The target is a ParB/Sulfiredoxin domain-containing protein from Glycomycetaceae: MTDYIEQWFYDITPVRRLPTPDELERPDCMVRGISGLRRAWRQRRPTGPKLCCWYHDGSWEDASQIAIGLVEEVTTAGHSGEDLIDAMRDAVRGRGLLGWTDKAVRSLLVGGEPICIGSTADWNNGERYYVGGRHRALAMMQQGVRRTVTMRLELLDSDTGDLIRD

The starting binder is a 117-residue nanobody (VHH): QVQLQESGGGLVQPGGSLRLSCAASGSTISKYTLGWYRQAPGKQRELVAAIWIPGFTYYADSVKGRFTISRDNAKNTVYLQMNSLKPEDTAVYYCTALNRLTKEEYWGQGTQVTVSS

In silico complex, binder last:
């Protein structure tokens, strides 16, 4: 039996390809948003109704563009595997981000709960599901964000380092 | 093959805390995705929390912010810290280990958690 390791990869992902988030309990402004996702597409960026929760406090388009640029920077430098997250943490720190934007970018790249979609091969027998990031994904959909960063945890052969495909 | 044994269950009042432990033998937990399921009478088992090999965690929405999964590879033990317990958390809690390559699942025998005033 071949042993395996797990490694993170960053993806630049069209938000429209993310599953519609479900099973949201809090905060109230997020619970109601699923039925209105298409109407939220027309909602003006951060200049619309003011701040009801952290997920709506800032521009996810801006945070996503910064995150995409950092992914391109770190992967172009050749970082991978366990080195990847530490290199990303350093790159984020190097940007000197402040306030909501710093928290939002860190939550996408180096936080404990990235936007991560589980595969049908894991625990959930046939359905895509959010391992993390449902609230952020919904906020992005409501703000009309086109692309963002997601993360996936892939299986690699521990001896060869090759990606193990389904 | 890994064998799993849960402990730390019991009776607690609403708002209280418990820490479940799951001791593993026969293999190291560092090779598995680890999880906690629960099953209340008459209901299907539900995944409550999981921790993947590099340390990434998952929580069901019903327990997020209240429960914390962790592991101690040196003690070959996985934990579930349960805070702010509610009557709805009453269930048998099962420790699990998953080999994501082979899909083999290993289960403990379960420990009862009862939240009642």
């Amino acid at each position: 039996m071949t042993d395996y390791i797990e490694q993170w990869f960053y993806d630049i992902t069209p938000v429209r390809r993310l599953p519609t988030p479900d099973e949201l309990e809090r905060p109230d402004c997020m619970v109601r948003g699923i039925s209105g996702l298409r109407r939220a597409w027309r909602q003006r960026r951060p200049t619309g109704p003011k701040l009801c929760c952290w997920y709506h406090d800032g521009s996810w388009e801006d945070a996503s563009q910064i995150a995409i640029g950092l992914v391109e920077e770190v992967t172009t430098a050749g970082h991978s595997g366990e080195d990847l997250i530490d290199a990303m943490r350093d790159a984020v720190r190097g940007r000197g981000l402040l306030g909501w934007t710093d928290k939002a970018v860190r939550s996408l790249l180096v936080g404990g709960e990235p936007i991560c979609i589980g595969s049908t091969a894991d625990w959930n027998n046939g359905e895509r599901y959010y391992v993390g990031g449902r609230h952020r994904a919904l906020a992005m959909m409501q703000q009309g964000v086109r692309r963002t960063v997601t993360m996936r945890l892939e299986l690699l052969d521990s001896d060869t380092g090759d990606l193990i495909r389904d | 093959q890994v064998q799993l044994q849960e402990s730390g269950g019991g009776l607690v009042q609403p708002g209280g805390s418990l820490r479940l432990s799951c001791a593993a033998s026969g293999s190291t937990i560092s090779k598995y995705t680890l999880g906690w399921y629960r099953q209340a009478p008459g209901k299907q088992r539900e995944l409550v929390a999981a921790i993947w090999i590099p340390g990434f965690t998952y929580y069901a929405d019903s327990v997020k912010g209240r429960f914390t999964i962790s592991r101690d590879n040196a003690k070959n033990t996985v934990y579930l810290q349960m805070n702010s317990l509610k009557p709805e958390d009453t269930a048998v809690y099962y420790c699990t280990a998953l080999n994501r390559l082979t899909k083999e699942e290993y289960w403990g025998q379960g420990t009862q958690v009862t939240v009642s005033s």

Residues are numbered sequentially along each chain, not by an antibody scheme. All structures and changes in binding described here are computed rather than measured.

The site combines target strands with neighbouring loops and part of a helix. The binder's Thr33, Tyr37, Leu47, Trp52 and Leu98 gather around target Trp123. In CDR2, Ile53 and Pro54 lie against target Glu6, while Phe56 and Tyr58 cover target Val131. In CDR3, Arg100 and Leu101 meet target Tyr4. Framework residues Asp61 and Lys64 form salt bridges with target Arg134 and Glu113, respectively.

Each variant is made from, and compared with, the best design so far, called the reference. The starting nanobody is the first reference.

## Variant 1: L98I

Variant L98I has lower predicted target affinity than the reference and is set aside. Binder Leu98, in CDR3, rests against target Trp123. Isoleucine is just as large but branches nearer the backbone, which may fit the indole ring less well. The variant cannot be placed reliably on the target, so this remains an inference.

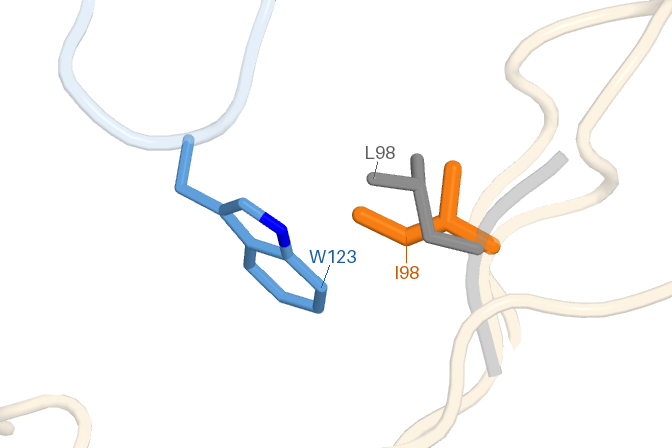
L98I beside target Trp123, overlaid on the reference pose, with the old side chain in gray, the new one in orange and the target in blue. The close-ups each come from a single predicted structure, whose polar contacts are dashed; the text goes by what most predictions agree on, which may be fewer bonds.

## Variant 2: Y58K and N99D

From what the model says, Y58K with N99D likely diminishes binding, and neither is kept. In the reference, binder Tyr58 covers target Val131, and Asn99 in CDR3 only grazes target Met1 and Tyr4. Both edits put charges beside largely nonpolar side chains, where shedding water could be costly. The new contacts are uncertain, and the effects cannot be separated.

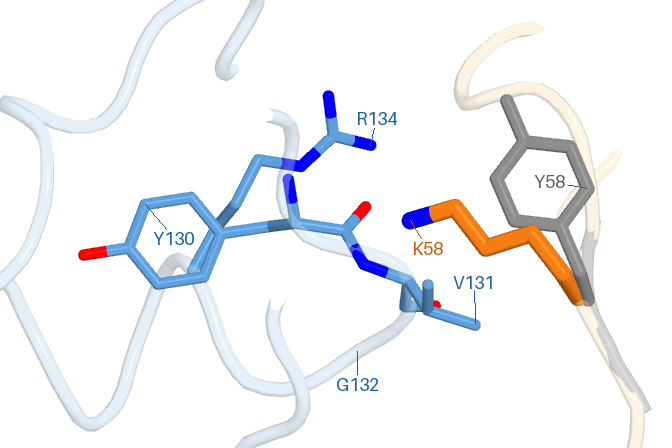
Y58K overlaid on the reference pose, near target Tyr130, Val131 and Arg134.

## Variant 3: E104Q

With E104Q on the binder, predicted binding is down, so the reference stays. The edit removes a negative charge from CDR3 while nearly preserving shape. Binder Glu104 has no steady contact with the target and the variant has no dependable placement, so contacts do not explain the loss.

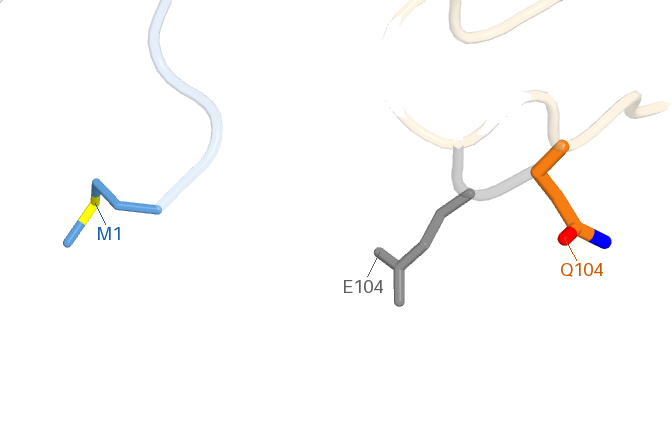
E104Q shown with target Met1.

## Variant 4: N99W and R100Y

The variant carrying N99W and R100Y has lower computed affinity than the reference and is discarded. Binder Asn99 makes little contact, but Arg100 forms salt bridges with target Glu6 and Asp122, lies against Tyr4 and Leu155, and makes a backbone hydrogen bond to Tyr4. Tyrosine cannot supply those charge pairs. That is a plausible cost, although the new arrangement is unresolved and the tryptophan arrives in the same step.

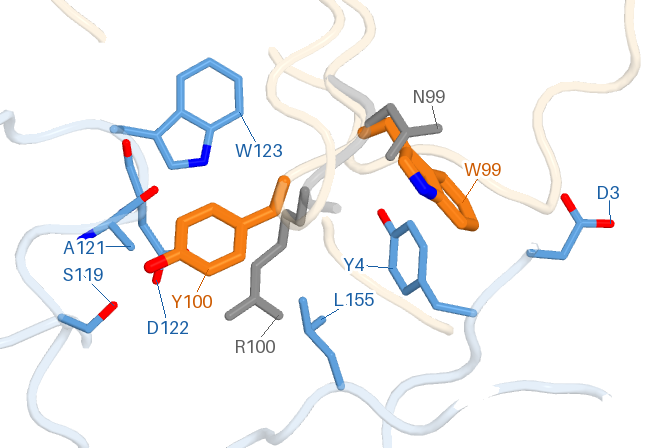
R100Y and N99W overlaid on the reference pose, among target Asp3, Tyr4, Asp122, Trp123 and Leu155.

## Variant 5: Y58F

According to the model, Y58F likely weakens binding, and the reference is unchanged. Phenylalanine retains the ring with which binder Tyr58 meets target Val131 and lacks only the hydroxyl. No hydrogen bond to the target is seen for that hydroxyl, and the variant's position is uncertain, leaving the loss unexplained.

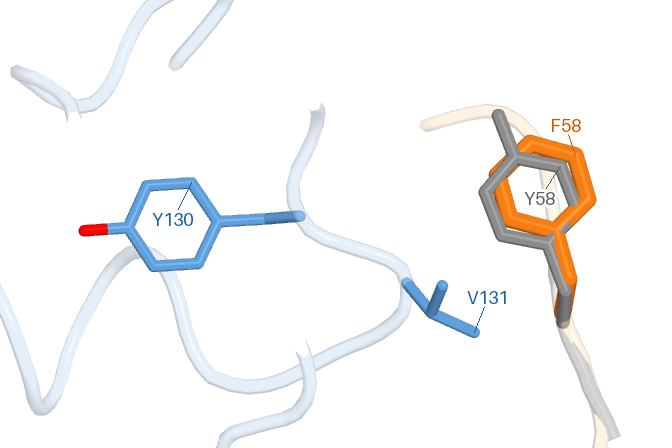
Y58F overlaid on the reference pose, beside target Tyr130 and Val131.

## Variant 6: P54V, N99W and L101R

With P54V, N99W and L101R on the binder, predicted binding is up by a large margin. This variant becomes the reference.

In CDR2, Val54 keeps proline's contacts with target Glu6 and Leu153 and adds a backbone hydrogen bond to Glu6. Unlike proline, valine has a backbone NH to offer a neighbouring strand. In CDR3, Trp99 spreads over target Met1, Asp3 and Tyr4, a stretch that asparagine scarcely reaches. Binder Arg101 preserves leucine's packing against target Thr2, Tyr4 and Ile164, while adding a hydrogen bond to the Asp3 backbone and a salt bridge with Asp157. Arginine's nonpolar stem and charged tip suit such a mixed surface.

The unedited binder Lys31 also gains packing and a salt bridge with target Asp3, plus a backbone hydrogen bond to Tyr4. A closer fit along the target's N-terminal segment probably underlies the gain, but no single edit can take the credit.

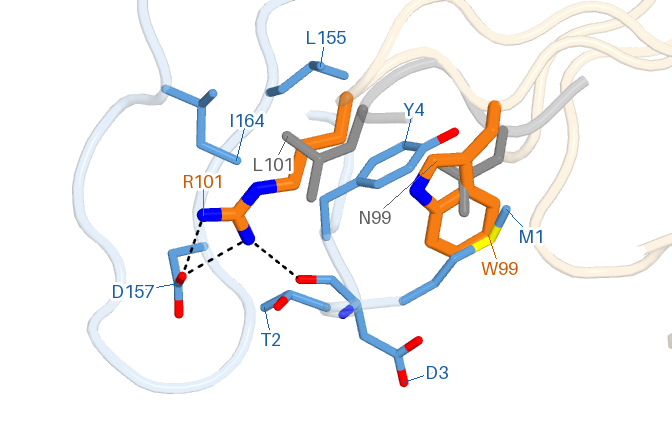
L101R and N99W with target Met1 through Tyr4, Asp157 and Ile164.

## Variant 7: T33Y

Variant T33Y has far lower predicted affinity than the new reference and is dropped. Binder Thr33, in CDR1, belongs to the cluster around target Trp123. A much larger ring may crowd that space, though no trustworthy structure of the variant is available to confirm a clash.

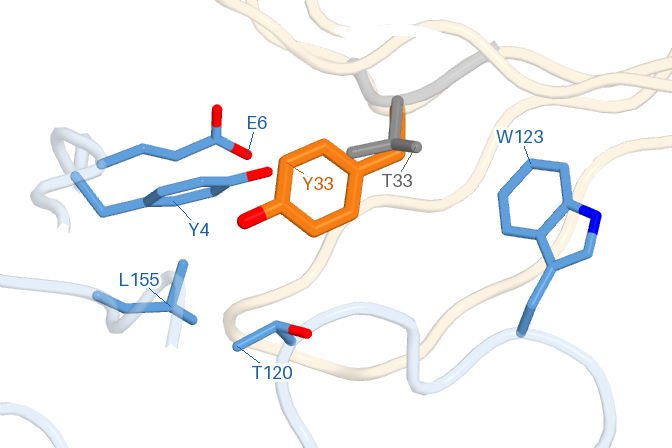
T33Y overlaid on the reference pose, near target Tyr4, Glu6, Trp123 and Leu155.

## Variant 8: I53V, Y58L and Y106K

The model indicates that I53V, Y58L and Y106K together likely diminish binding greatly, so none is retained. Binder Ile53 lies against target Tyr4 and Glu6, Tyr58 covers target Val131, and Tyr106 in CDR3 brushes target Met1. Shortening one side chain and removing two rings could thin the packing, but the resulting contacts are unknown.

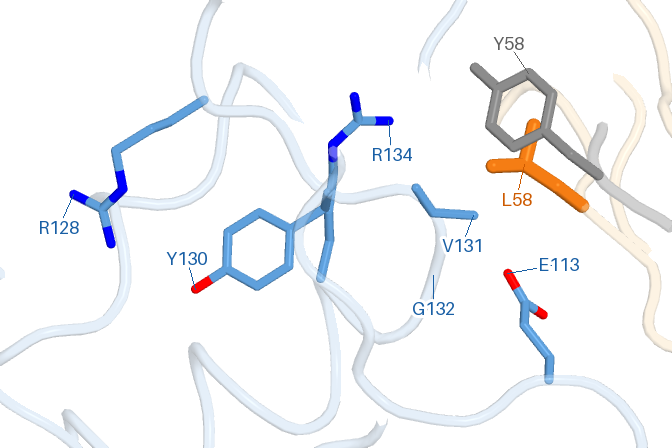
Y58L with target Glu113, Tyr130, Val131 and Arg134.

## Variant 9: E104I

E104I on the binder sends predicted binding sharply down, and the reference stands. Binder Glu104 only skims target Met1, and the isoleucine cannot be located with confidence. Since glutamine also loses ground here, the negative charge may matter indirectly, perhaps to the shape of CDR3. Direct contacts offer no explanation.

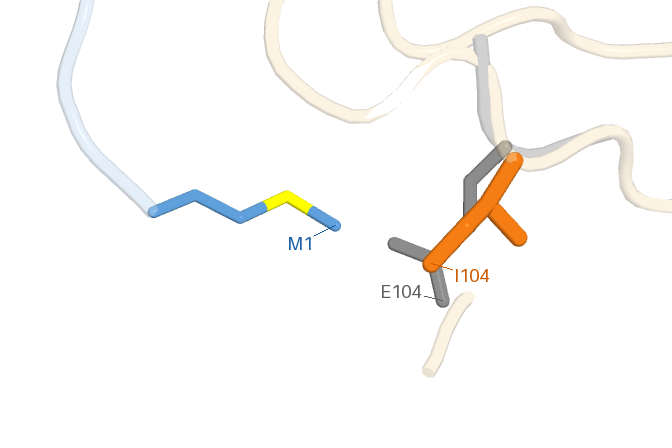
E104I overlaid on the reference pose, with target Met1.

## Variant 10: Y58F and L98Y

The variant combining Y58F and L98Y has much lower modelled affinity and is not carried forward. In the reference, binder Tyr58 meets target Val131 and binder Leu98 meets target Trp123. Tyrosine at 98 may be too bulky for the cluster around the indole, but with paired edits and no reliable geometry, the cause stays open.

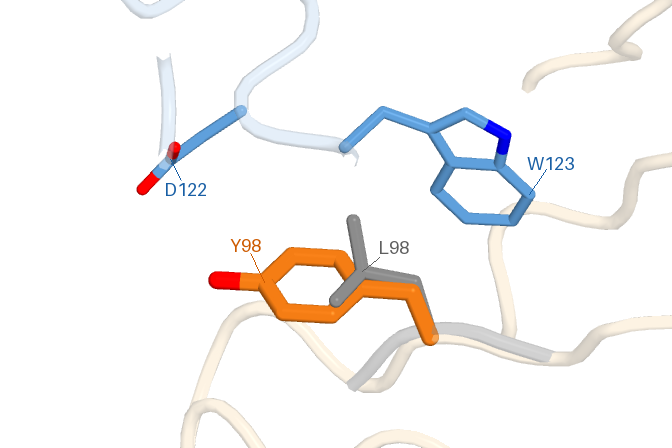
L98Y overlaid on the reference pose, beside target Asp122 and Trp123.

## Variant 11: Y58F and E105Q

From what the model says, Y58F with E105Q likely enhances binding, and both edits enter the reference. Binder Phe58 covers target Val131 as tyrosine does. In CDR3, Gln105 settles against target Trp123, which Glu105 hardly contacts. A neutral amide may be easier to hold against an indole than a carboxylate is.

Y58F alone is unfavorable in the starting design, which makes it tempting to credit E105Q. The background has since changed, however, and E105Q is not tested alone.

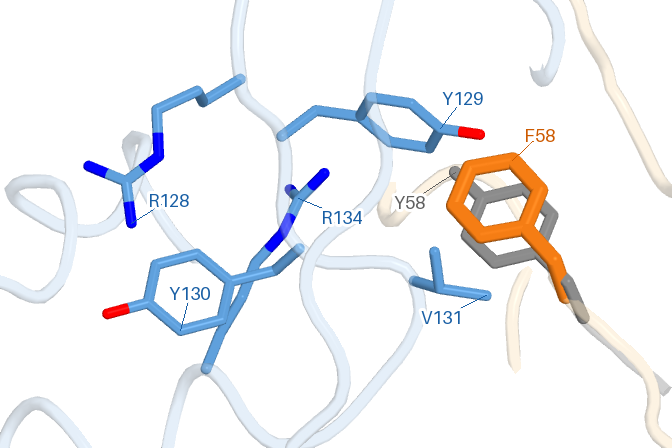
Y58F with target Arg128 through Val131 and Arg134.

## Variant 12: L98I, R101K and E104S

With L98I, R101K and E104S on the binder, computed binding falls far below the reference, and all are discarded. Binder Leu98 now contacts target Asp122 as well as Trp123, Arg101 links to target Asp3 and Asp157, and Glu104 remains at the fringe near target Met1. Lysine keeps the charge at 101 but has less reach and fewer hydrogen-bond donors. The variant also repeats the unfavorable L98I and removes the charge at 104, so any edit could contribute. Its contacts are unresolved.

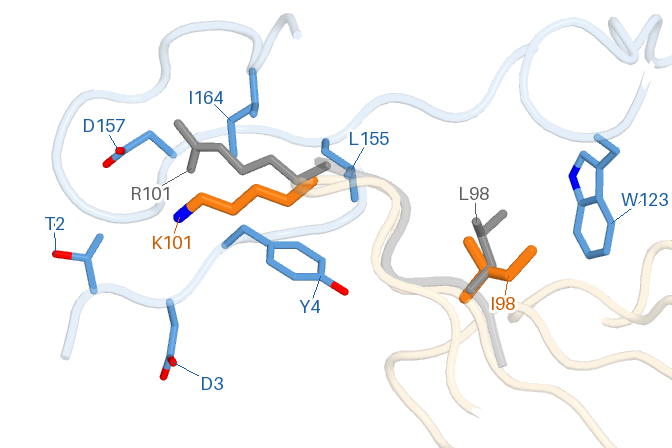
R101K and L98I with target Asp3, Tyr4, Trp123, Asp157 and Ile164.

## Variant 13: L98R and R101L

The variant with L98R and R101L has far lower predicted affinity, leaving the reference in place. Returning binder position 101 to leucine removes the charge that pairs with target Asp157. Arginine at 98 might in principle pair with target Asp122, but it replaces a compact nonpolar contact with Trp123. The model finds no convincing arrangement that would distinguish these effects.

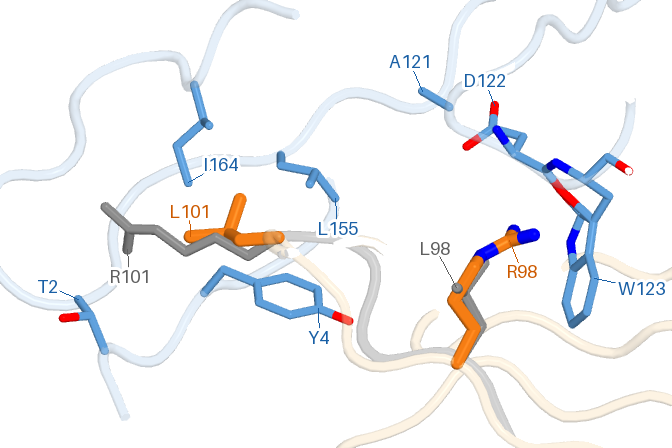
R101L and L98R overlaid on the reference pose, near target Thr2, Tyr4, Asp122, Trp123 and Ile164.

## Variant 14: G35S and R100P

By the model's account, G35S with R100P likely weakens binding severely, and neither is adopted. Binder Gly35, in CDR1, lies just within reach of target Trp123. Binder Arg100 pairs with target Glu6 and Asp122 and hydrogen-bonds to Tyr4 and the Leu153 backbone. Proline removes the charge and constrains the loop, making it the more obvious suspect, though the pose is uncertain and serine may also contribute.

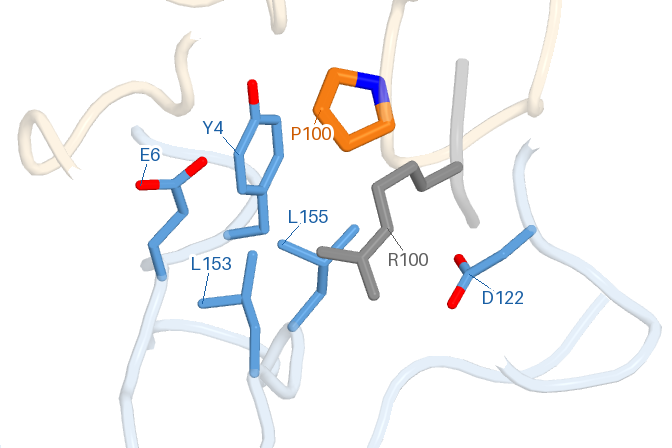
R100P with target Tyr4, Glu6, Asp122, Leu153 and Leu155.

## Variant 15: K31R

K31R on the binder leaves predicted binding about flat, so the reference keeps lysine. In CDR1, Arg31 preserves the salt bridge with target Asp3 and the backbone hydrogen bond to Tyr4. It adds a bond to the Tyr4 backbone, while binder Trp99 gains one to the backbone of target Thr2. Either positive residue seems to serve, and extra hydrogen bonds need not bring a net gain.

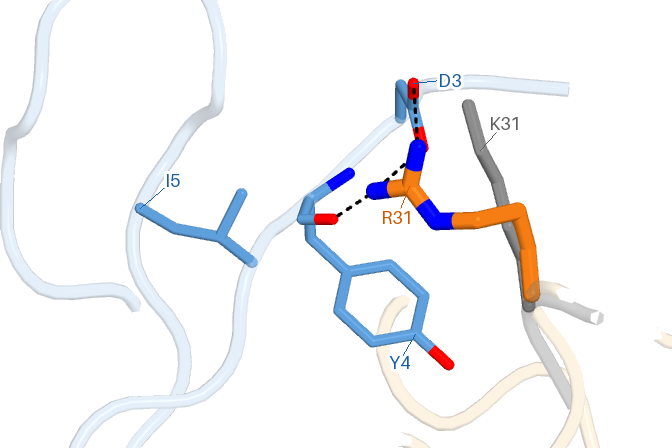
K31R with target Asp3, Tyr4 and Ile5.

## Variant 16: K31D and V54L

The variant bearing K31D and V54L has much lower expected affinity and is set aside. Aspartate at binder position 31 would face target Asp3 with a like charge, plausibly turning attraction into repulsion. Leucine at 54 adds bulk where valine fits against target Glu6 and Leu153. Either could hurt, and the new contacts cannot be established.

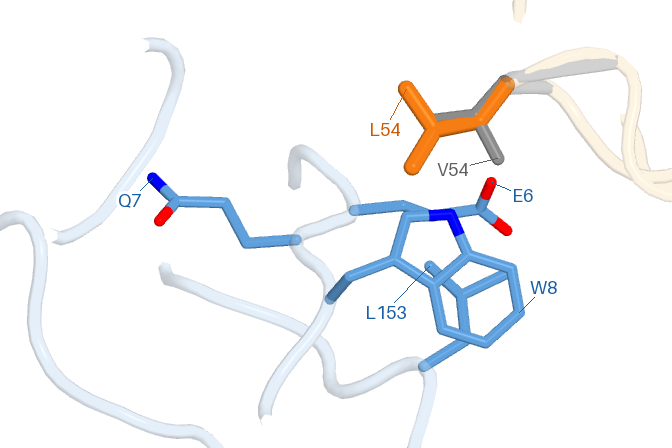
V54L overlaid on the reference pose, near target Glu6, Gln7, Trp8 and Leu153.

## Variant 17: I53M

The model suggests that I53M likely enhances binding, and this variant becomes the reference. Binder Met53 retains the packing against target Tyr4 and Glu6 and the backbone hydrogen bond to Glu6, and also reaches Ile5. Its longer, unbranched side chain may follow the strand more easily. Elsewhere, binder Lys31 and Trp99 gain hydrogen bonds to the backbones of target Tyr4 and Thr2, respectively, and binder Tyr106 comes to rest on target Met1.

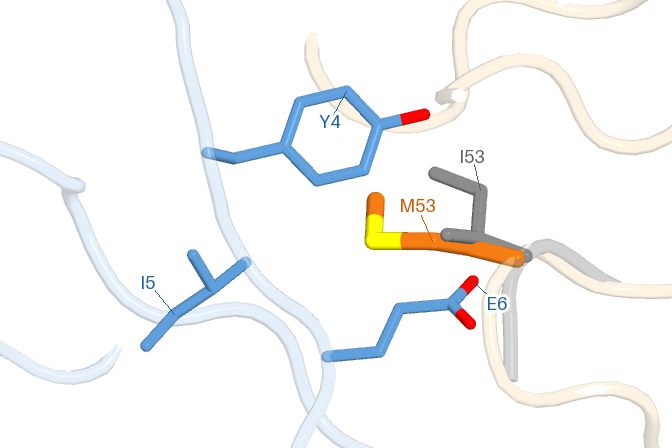
I53M with target Tyr4, Ile5 and Glu6.

## Variant 18: V54I

With V54I on the binder, predicted binding is down, so valine stays. Binder Ile54 keeps valine's contacts with target Glu6 and Leu153 and additionally touches Trp8. However, binder Trp99 loses its hydrogen bond to target Thr2, and Arg100 loses both its packing and its backbone hydrogen bond with target Tyr4. The extra bulk in CDR2 may shift the binder enough to loosen CDR3.

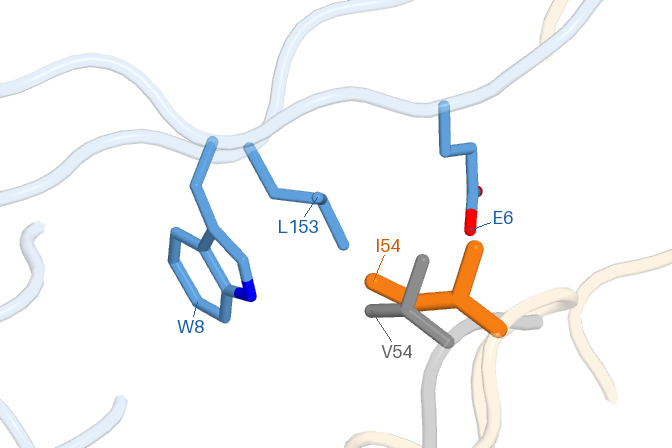
V54I with target Glu6, Trp8 and Leu153.

## The resulting design

The best design overall is variant 17, which carries I53M, P54V, Y58F, N99W, L101R and E105Q. It is predicted to bind far better than the starting nanobody, with moderate confidence in the modelled interface.

Its sequence is: QVQLQESGGGLVQPGGSLRLSCAASGSTISKYTLGWYRQAPGKQRELVAAIWMVGFTFYADSVKGRFTISRDNAKNTVYLQMNSLKPEDTAVYYCTALWRRTKEQYWGQGTQVTVSS

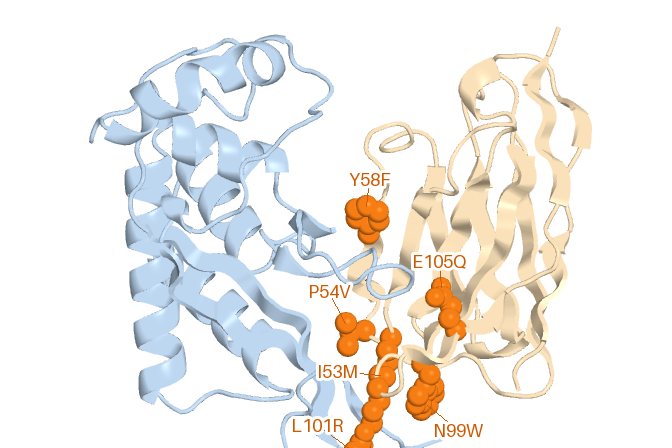
The final complex, with the target in pale blue, the binder in pale orange and the side chains that differ from the start as orange spheres.

The predictions favor a binder that follows the target's N-terminal segment from Met1 to Glu6 with both backbone hydrogen bonds and close packing. The favored combination has flexible methionine at binder position 53, compact valine at 54 and broad tryptophan at 99. Positive side chains at 31, 100 and 101 meet target Asp3, Glu6 and Asp157, respectively, with lysine or arginine serving at 31 and arginine retained at the other two.

Around target Trp123, the predictions favor keeping binder Thr33 and Leu98 alongside Tyr37 and Leu47. Aromatic residues at binder positions 52, 56 and 58 cover target Val131, with Phe58 favored in company with Gln105. Binder Asp61 and Lys64 maintain the framework salt bridges.

The computed losses argue against a large ring at binder position 33, enlarging Val54, reshaping Leu98, and replacing Glu104 despite its minimal contact. Less directly, because the evidence comes from combined edits, they also argue against an acid at 31 and against giving up either arginine at 100 or 101.